Fitting a nanobody to the clostridial protease Prp

The surface we are looking at belongs to Prp, a ribosomal processing cysteine protease from Clostridia. The binder, a nanobody, covers a patch where a helix and a neighbouring strand expose hydrophobic side chains, bordered by acidic residues. Every structure here is computed, and every change in binding is a model's prediction of how good the interface is, with nothing measured.

Here is the target: MIKISIKKNANGAYRGFRVFGHAGFDDYGRDIVCASVSVLVINTINSIEHFTKDSFDLVSDEDQGLIELNFKNNLISDKTTLLLDSLVLGLQGIEENYENEYIKLILEEV

And here is the starting nanobody: EVQLVESGGGLVQAGGSLRLSCVASGIDIDSGMMAWYRQPPGNERDWVATIYDRFSFYADSVKGRFTVSRDNAKNTLYLQMNSLEPEDTATYYCWDIFNGIWGQGTLVTVSS

Predicted starting complex, target first:
Amino acid sequence: MIKISIKKNANGAYRGFRVFGHAGFDDYGRDIVCASVSVLVINTINSIEHFTKDSFDLVSDEDQGLIELNFKNNLISDKTTLLLDSLVLGLQGIEENYENEYIKLILEEV
Amino acid sequence: EVQLVESGGGLVQAGGSLRLSCVASGIDIDSGMMAWYRQPPGNERDWVATIYDRFSFYADSVKGRFTVSRDNAKNTLYLQMNSLEPEDTATYYCWDIFNGIWGQGTLVTVSS
């Protein structure tokens, strides 16, 4: 079970995300889900770095299978908002296709 | 054509260390999603570790003992295995997730 928390403030602006509990690649269905989630998440991180000037902290913990991104400033660019909307759209599509067996998408207010 | 060739397996005493190599051809390993799997004698293949971009992921059974890495200049994936136990005895396979290609495997035997 991969748990993905999307962090928003009270105004609905993105504050970051956390990907936790990498489920492994040993099940055919789990391999596809893990690969799909990894590509979407990592491409989004790289896209924010490449296409925007928004500053963030990126933390990973290999022992817990954790990737966490937190924006440093309260204001983020419209480009970053679009990239995160795109990430959520893709993750929702994966979640719907696999009926929550391997992935759980959570909205978290911070 | 994508090919993966593992090496570095062998016999090692419990508590020892070993480094496995997987040389890739036909792909740039830097841009790939690469994994190590292992198949204990008489059992199914188990996931060990995955590396993609700057991130690495590990099965619970190997966390803190094994490290996946790569050398882009040599187009080679590595698995550093420390604090080996008899339960780590298996044939170890390199796996290219995007292309669906397995290597031939390298046998690791850990004696007590």
């Amino acid at each position: 079970m991969i748990k993905i928390s999307i962090k928003k403030n009270a105004n609905g602006a993105y504050r970051g995300f956390r990907v936790f509990g990498h489920a492994g690649f040993d099940d055919y269905g789990r391999d596809i889900v893990c690969a799909s989630v990894s590509v979407l998440v990592i491409n989004t991180i790289n896209s924010i770095e490449h296409f925007t000037k928004d500053s963030f902290d990126l933390v990973s913990d290999e022992d817990q299978g954790l990737i966490e991104l937190n924006f440093k400033n309260n204001l983020i660019s419209d480009k970053t908002t679009l990239l995160l909307d795109s990430l959520v759209l893709g993750l929702q599509g994966i979640e719907e296709n696999y009926e929550n067996e391997y992935i759980k998408l959570i909205l978290e207010e911070v | 054509e994508v090919q993966l060739v593992e090496s570095g397996g062998g016999l090692v005493q419990a508590g020892g260390s070993l480094r496995l190599s997987c040389v890739a051809s036909g792909i740039d390993i830097d841009s790939g999603m690469m994994a190590w799997y292992r198949q204990p004698p008489g059992n199914e293949r188990d996931w060990v570790a995955t590396i993609y971009d700057r991130f690495s992921f590990y099965a619970d059974s190997v966390k803190g003992r094994f490290t996946v890495s790569r050398d882009n200049a040599k187009n080679t994936l590595y698995l550093q295995m420390n604090s080996l136990e008899p339960e780590d005895t298996a044939t170890y396979y390199c796996w290219d997730i995007f292309n669906g290609i397995w290597g031939q495997g390298t046998l690791v035997t850990v004696s007590s």

Numbering runs sequentially along each chain, without an antibody scheme. At the start, the binder's CDR2 loop stretches from the target's helical Val39 and Ile42 across to its strand and loop residues, while binder Met33, Tyr37 and Trp47 gather around target Phe25. Each step edits the binder and is compared with the reference, the best design so far.

We begin with M33F in CDR1 and Y58R in CDR2, and the design ranks higher. Methionine reaches target Phe25 and Ala35; phenylalanine keeps those and adds Ser38 and Val39. Tyrosine simply rests against target Glu62, whereas arginine forms salt bridges with Glu62 and Asp63, along with a backbone hydrogen bond to Glu62. Binder Ser56 also gains a hydrogen bond to that glutamate, though binder Lys63 loses one and Ile97 leaves target Phe25. Fuller hydrophobic coverage and complementary charge are both plausible reasons. We carry both edits into the new reference.

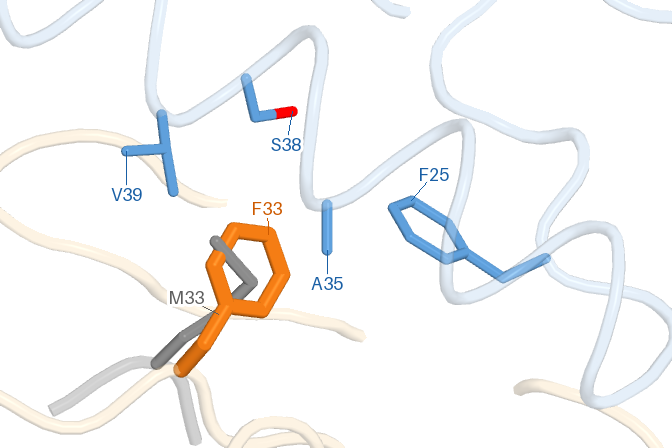
M33F beside target Phe25, Ala35, Ser38 and Val39, with the old side chain gray, the new one orange and the target's residues blue. In every panel, a dashed line is a polar contact in that particular model; some don't hold up in repeat predictions, and the text doesn't count them.

Next, D53R in CDR2 comes with W95F in CDR3, and the pair is expected to hurt. Arginine stays against target Ile42 but lacks the aspartate's hydrogen bond to Asn46. The smaller ring at binder position 95 no longer reaches target Tyr28. Either loss may outweigh the return of binder Ile97 to target Phe25, and the reference stands.

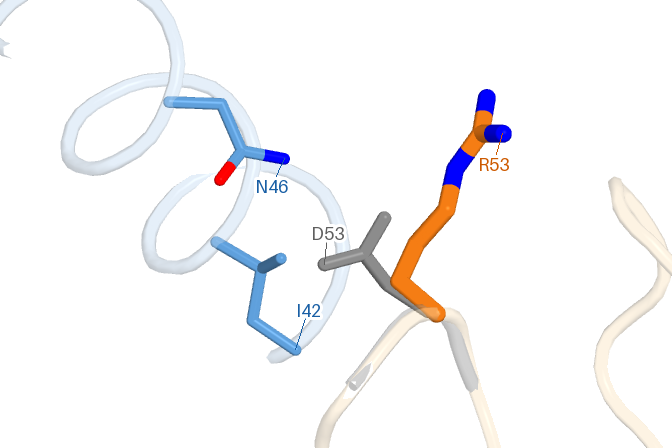
D53R near target Ile42 and Asn46.

T50P with F55H ranks far lower. In the reference, binder Thr50 touches target Phe25, and binder Phe55 lies among target Ile42, Leu58, Ser60 and Ile67. The model cannot place this variant reliably, so we have no new contacts to read. Proline may distort the strand leading into CDR2, and histidine is rather polar for such greasy surroundings.

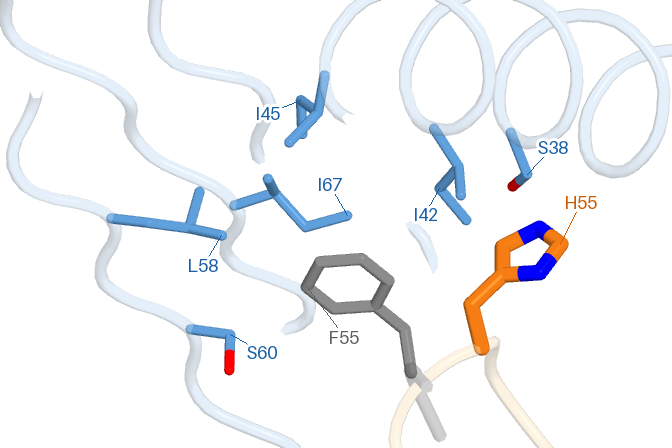
F55H laid onto the earlier design's pose, with target Ile42, Leu58, Ser60 and Ile67.

Now take D53N and R58H, which are predicted to weaken binding sharply. The docking becomes uncertain here too. Asparagine could in principle keep binder Asp53's hydrogen bond to target Asn46, but a short, mostly neutral histidine is unlikely to match arginine's salt bridges with target Glu62 and Asp63.

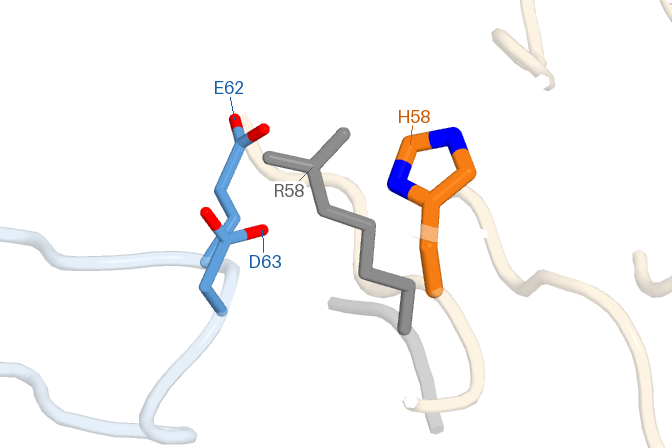
R58H next to target Glu62 and Asp63.

Pairing D53N with S56E also puts the design far below the reference, without a dependable pose. Binder Ser56 hydrogen-bonds to target Glu62, so a glutamate there would bring like charges together. That is a reasonable suspect, but D53N is shared with the previous step and could contribute to both drops.

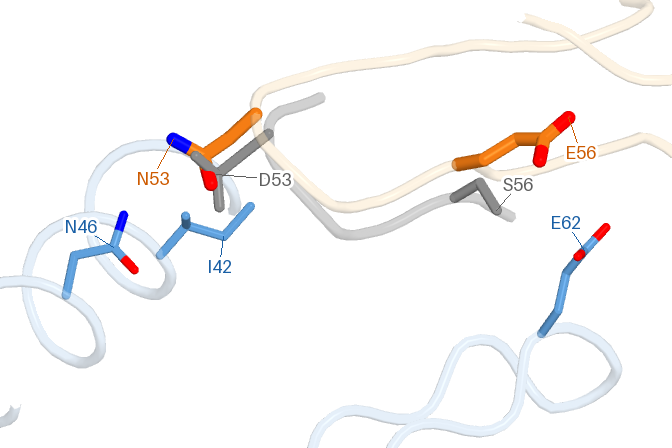
D53N and S56E with target Ile42, Asn46 and Glu62.

R54H and R58N together are expected to hurt a great deal. Binder Arg54 makes a hydrogen bond to target Asn46 and a salt bridge with Glu49, while binder Arg58 serves the acidic loop. The variant's placement is unresolved, but removing a positive charge from both acidic sites would plausibly be costly.

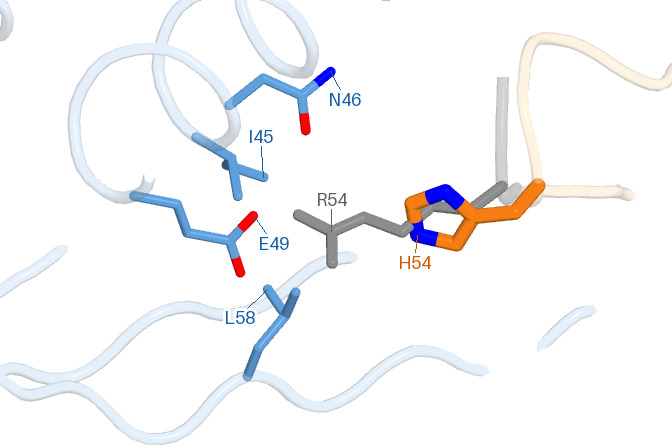
R54H laid onto the earlier design's pose, near target Asn46, Glu49 and Leu58.

With Y52V and S56D, the ranking falls steeply and no convincing complex emerges. Binder Tyr52 covers target Val39 and Ile42, which valine may reach less well. Aspartate at 56 again offers an acid to target Glu62. Both acidic replacements accompany large drops, which fits repulsion without isolating it.

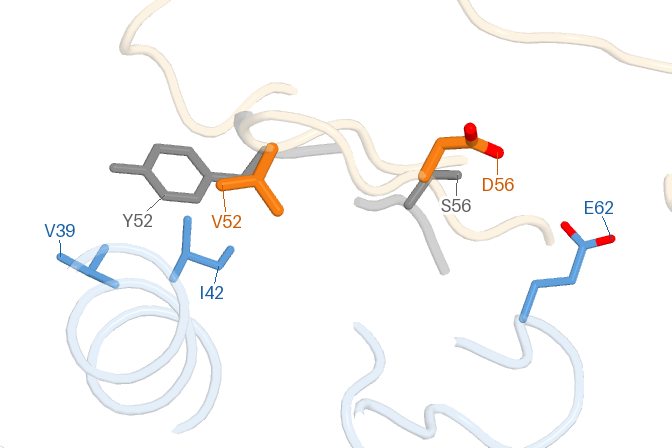
Y52V and S56D alongside target Val39, Ile42 and Glu62.

Y52F with F55W is predicted to weaken binding greatly. Both edits preserve aromatic character, yet the pose is lost. The first only removes a hydroxyl from the ring over target Val39 and Ile42. The second asks the space among target Ile42, Leu58 and Ile67 to accept a larger ring system, so crowding is one possibility.

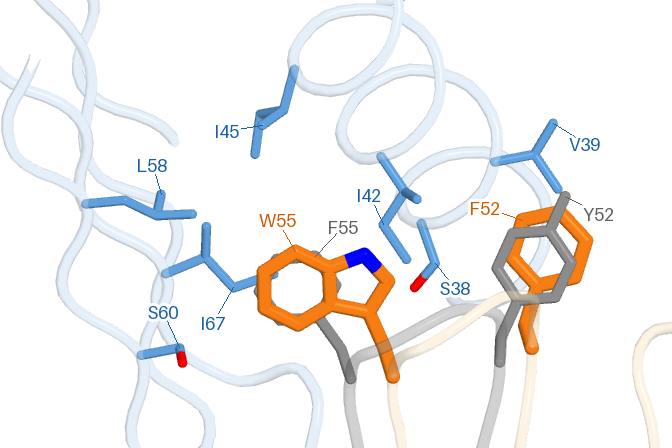
F55W and Y52F among target Val39, Ile42, Leu58 and Ile67.

Then come F55V and F57R, and this variant ranks much lower. Binder Phe57 normally lies against target His22, Glu62, Gly65 and Ile67, sharing that isoleucine with binder Phe55. We get no trustworthy new contacts, but trading these rings for a short branch and a charged chain probably strips away much of the hydrophobic cover.

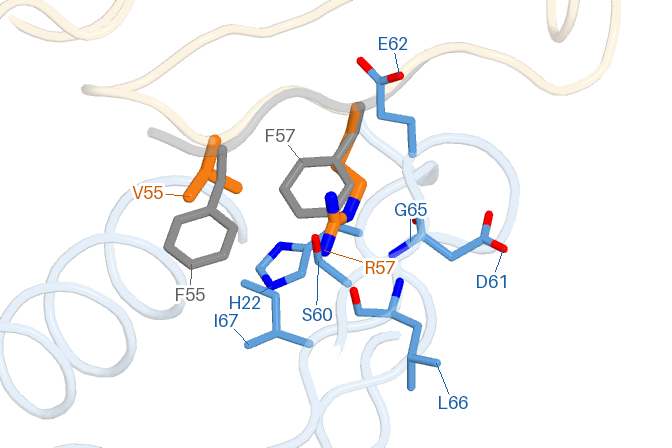
F57R and F55V laid onto the earlier design's pose, with target His22, Glu62, Gly65 and Ile67.

For Y52F with F57L, the expectation is heavy harm. The model again fails to settle on an arrangement. Leucine is hydrophobic, but it may lack the flat face that phenylalanine offers to target His22 and Gly65. We cannot clear Y52F, which also appears in an earlier large drop.

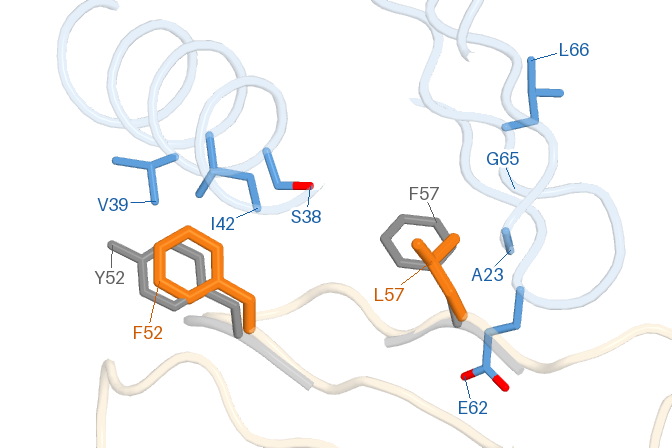
F57L and Y52F near target Val39, Ile42, Glu62 and Gly65.

Combining R54Y with F57L likewise ranks far lower and leaves the binding mode in doubt. Tyrosine cannot replace binder Arg54's salt bridge with target Glu49. The repeated drop with Leu57 also adds to the suspicion that this position needs its ring.

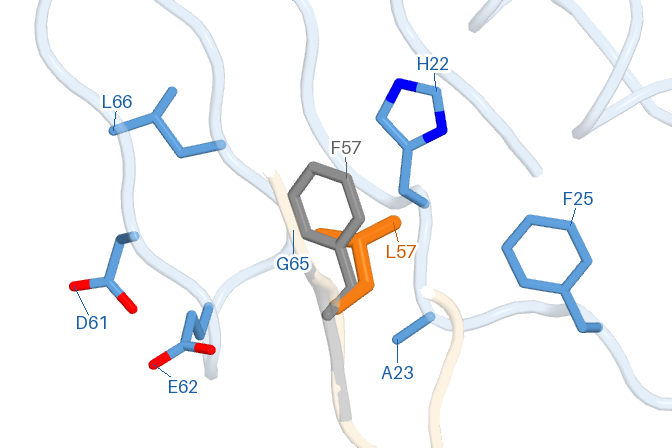
F57L laid onto the earlier design's pose, by target His22, Phe25, Glu62 and Gly65.

S56R and F57N are predicted to weaken binding, though less drastically. Arginine gives up serine's hydrogen bond to target Glu62 but could be attracted to its charge, while asparagine replaces the ring by target Ile67 with a small polar group. With the pose uncertain, contacts cannot explain the milder decline.

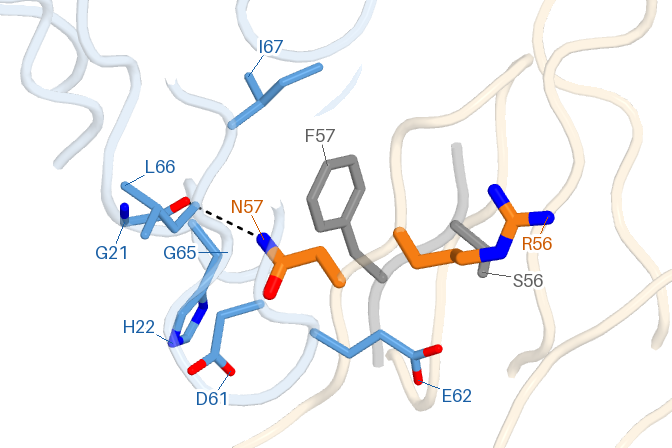
F57N and S56R with target His22, Glu62, Gly65 and Ile67.

We turn to D53P and F55L, which are expected to hurt badly. No reliable docking is found. Proline removes the side chain that bonds to target Asn46 and constrains the CDR2 turn. Leucine may fit between target Ile42, Leu58 and Ile67 less snugly than phenylalanine. The reference still carries only M33F and Y58R.

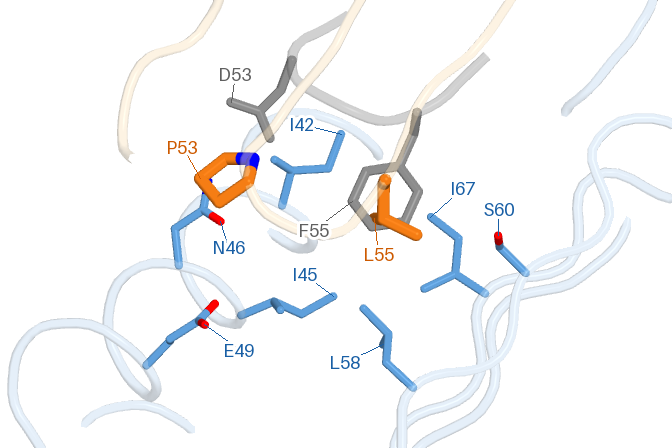
F55L and D53P by target Ile42, Asn46, Leu58 and Ile67.

Y52A with I97L ranks about level with the reference. Alanine loses target Val39 and only grazes Ile42. Meanwhile, leucine in CDR3 settles against target Ala35, which isoleucine hardly reaches, and binder Arg54 picks up target Leu58. These gains may offset the loss, or Tyr52 may matter little, which would point to the partner edits in the earlier drops involving position 52. Neither edit is kept.

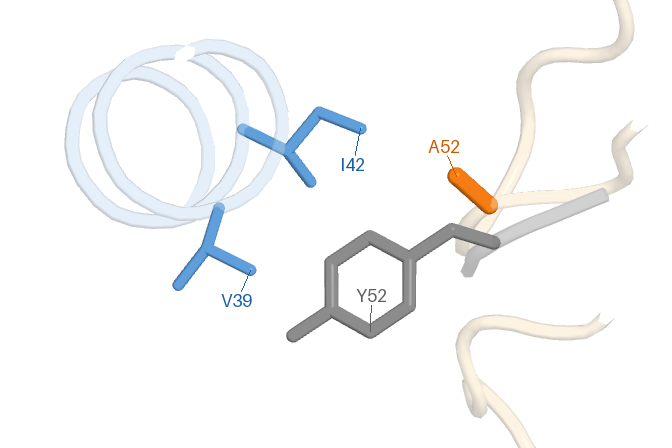
Y52A facing target Val39 and Ile42.

T50A together with F57W is predicted to strengthen binding. Alanine keeps threonine's contact with target Phe25. Tryptophan retains target Gly65 but exchanges His22, Glu62 and Ile67 for Phe25, Ser38 and Ile42, and binder Ile97 regains target Phe25. The larger ring seems to bridge the target's exposed phenylalanine and its central helix, perhaps using room freed by alanine. Their shares cannot be separated, and both enter the reference.

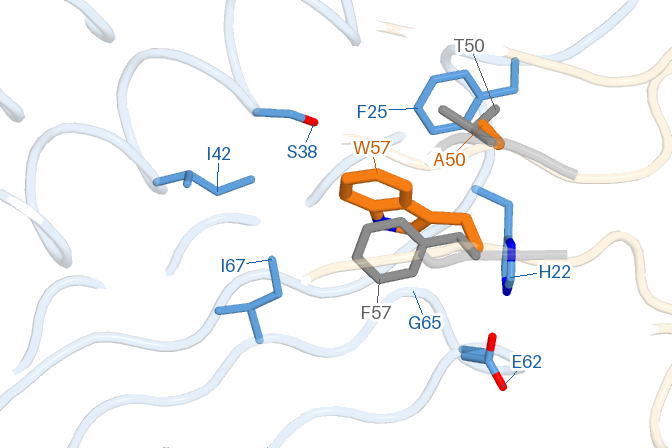
F57W and T50A with target His22, Phe25, Ser38, Ile42 and Gly65.

G32A in CDR1 and S56T in CDR2 come next, and they are expected to help. Neither glycine nor alanine makes lasting contact with the target, and threonine preserves serine's hydrogen bond to target Glu62. Elsewhere, binder Phe98 gains target Ile32 and Ala35. The edited residues' own contacts do not explain the improvement, though stiffer loops might. This becomes the reference.

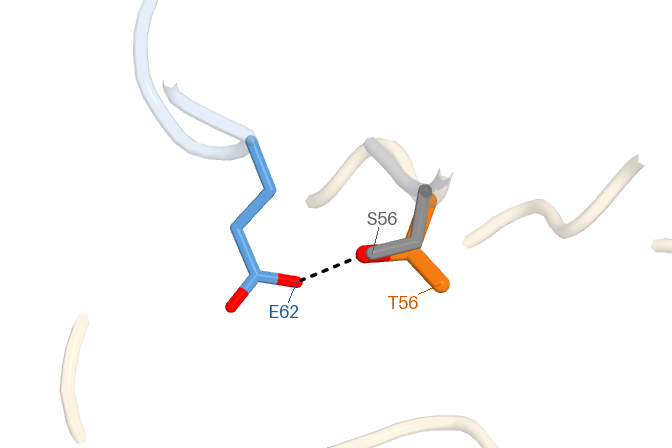
S56T beside target Glu62.

F33M with D53Q ranks far lower. Back at position 33, methionine holds only target Ala35, giving up Phe25, Ser38 and Val39. Glutamine hydrogen-bonds to target Asn46 in place of the aspartate's contact with Ile42. CDR3 loosens as well: binder Ile97 and Phe98 leave target Ile32, and Ile97 also leaves Ala35. The new hydrogen bond apparently cannot make up for so much lost hydrophobic contact.

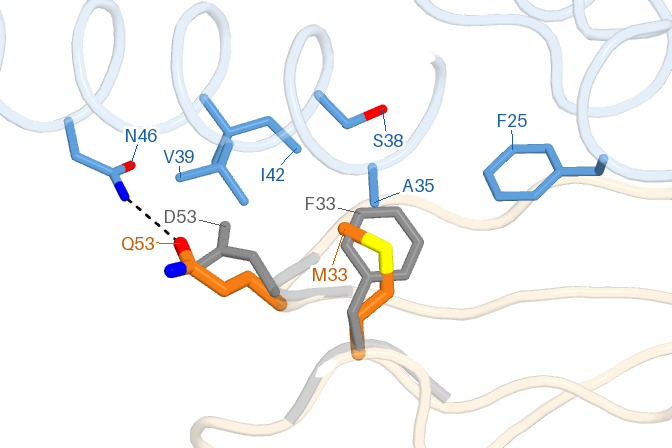
F33M and D53Q with target Phe25, Ala35, Ser38, Val39, Ile42 and Asn46.

A large weakening of binding is predicted for T56R with W57K. Arginine touches target Glu62 but loses threonine's hydrogen bond and forms no salt bridge. Lysine abandons the tryptophan's place against target Phe25, Ser38 and Ile42, turning to His22 and Gly65 and bonding to the backbone of Gly21. Added positive charge seems a poor trade for the ring, even near an acidic loop.

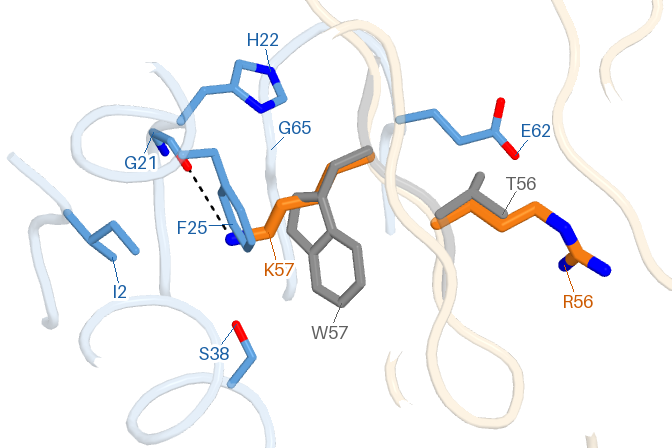
W57K and T56R near target Gly21, His22, Phe25, Ser38 and Glu62.

F33V and R58G are expected to hurt severely. Valine reaches only target Ala35, much as methionine does. Glycine merely brushes target His22 and Glu62, losing arginine's salt bridges and the backbone hydrogen bond. Binder Trp57 adds a contact with target His22, evidently too little to compensate. The reference is unchanged.

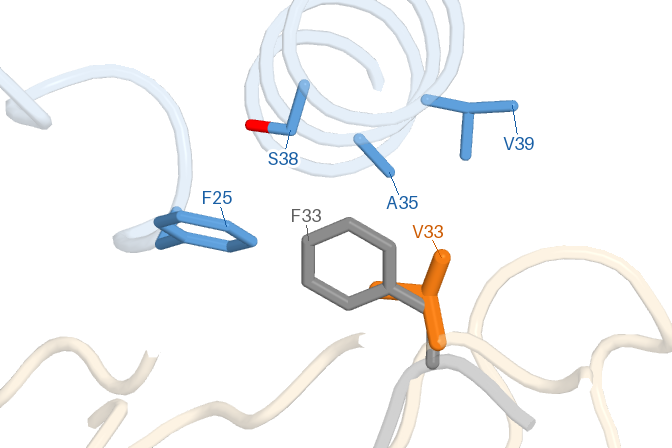
F33V facing target Phe25, Ala35, Ser38 and Val39.

The best design overall therefore carries G32A, M33F, T50A, S56T, F57W and Y58R. It ranks far higher than the start, and the model is confident in its interface.

Here is its sequence: EVQLVESGGGLVQAGGSLRLSCVASGIDIDSAFMAWYRQPPGNERDWVAAIYDRFTWRADSVKGRFTVSRDNAKNTLYLQMNSLEPEDTATYYCWDIFNGIWGQGTLVTVSS

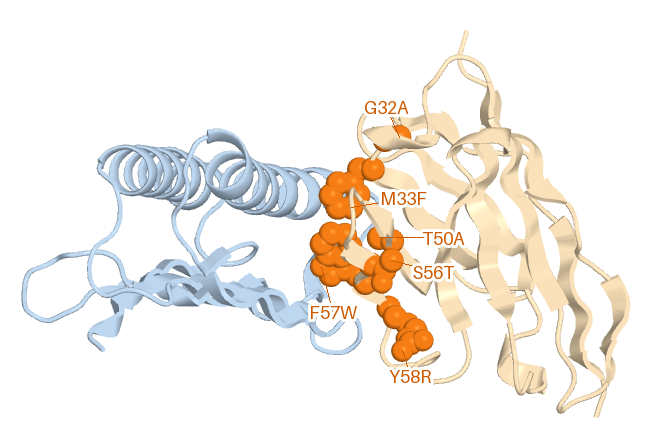
The final complex, with the target pale blue, the binder pale orange and the side chains that differ from the start as orange spheres.

So what does this target want? The predictions favor aromatic cover over its Phe25 and the helix face from Ala35 to Ile42, supplied by binder Phe33 and Trp57, with Phe55 fitted among target Ile42, Leu58 and Ile67. Binder Tyr37, Trp47 and Trp95 meet the target's stretch from His22 to Asp31, while hydrophobic Ile97 and Phe98 cover its Ile32 and Ala35. Around the rim, the predictions favor binder Arg54 facing target Glu49, Arg58 facing Glu62 and Asp63, and a small hydroxyl side chain at 56 bonding to Glu62. Alanines at binder positions 32 and 50 accompany improvements, and position 52 appears to have some freedom.

They argue against smaller or non-aromatic side chains at binder positions 33 and 57, any tested replacement of Phe55 or Asp53, charged residues at 56, prolines in or beside CDR2, and the loss of either arginine. Because the edits all come in pairs, these are predicted patterns across variants, and no single residue's contribution is established.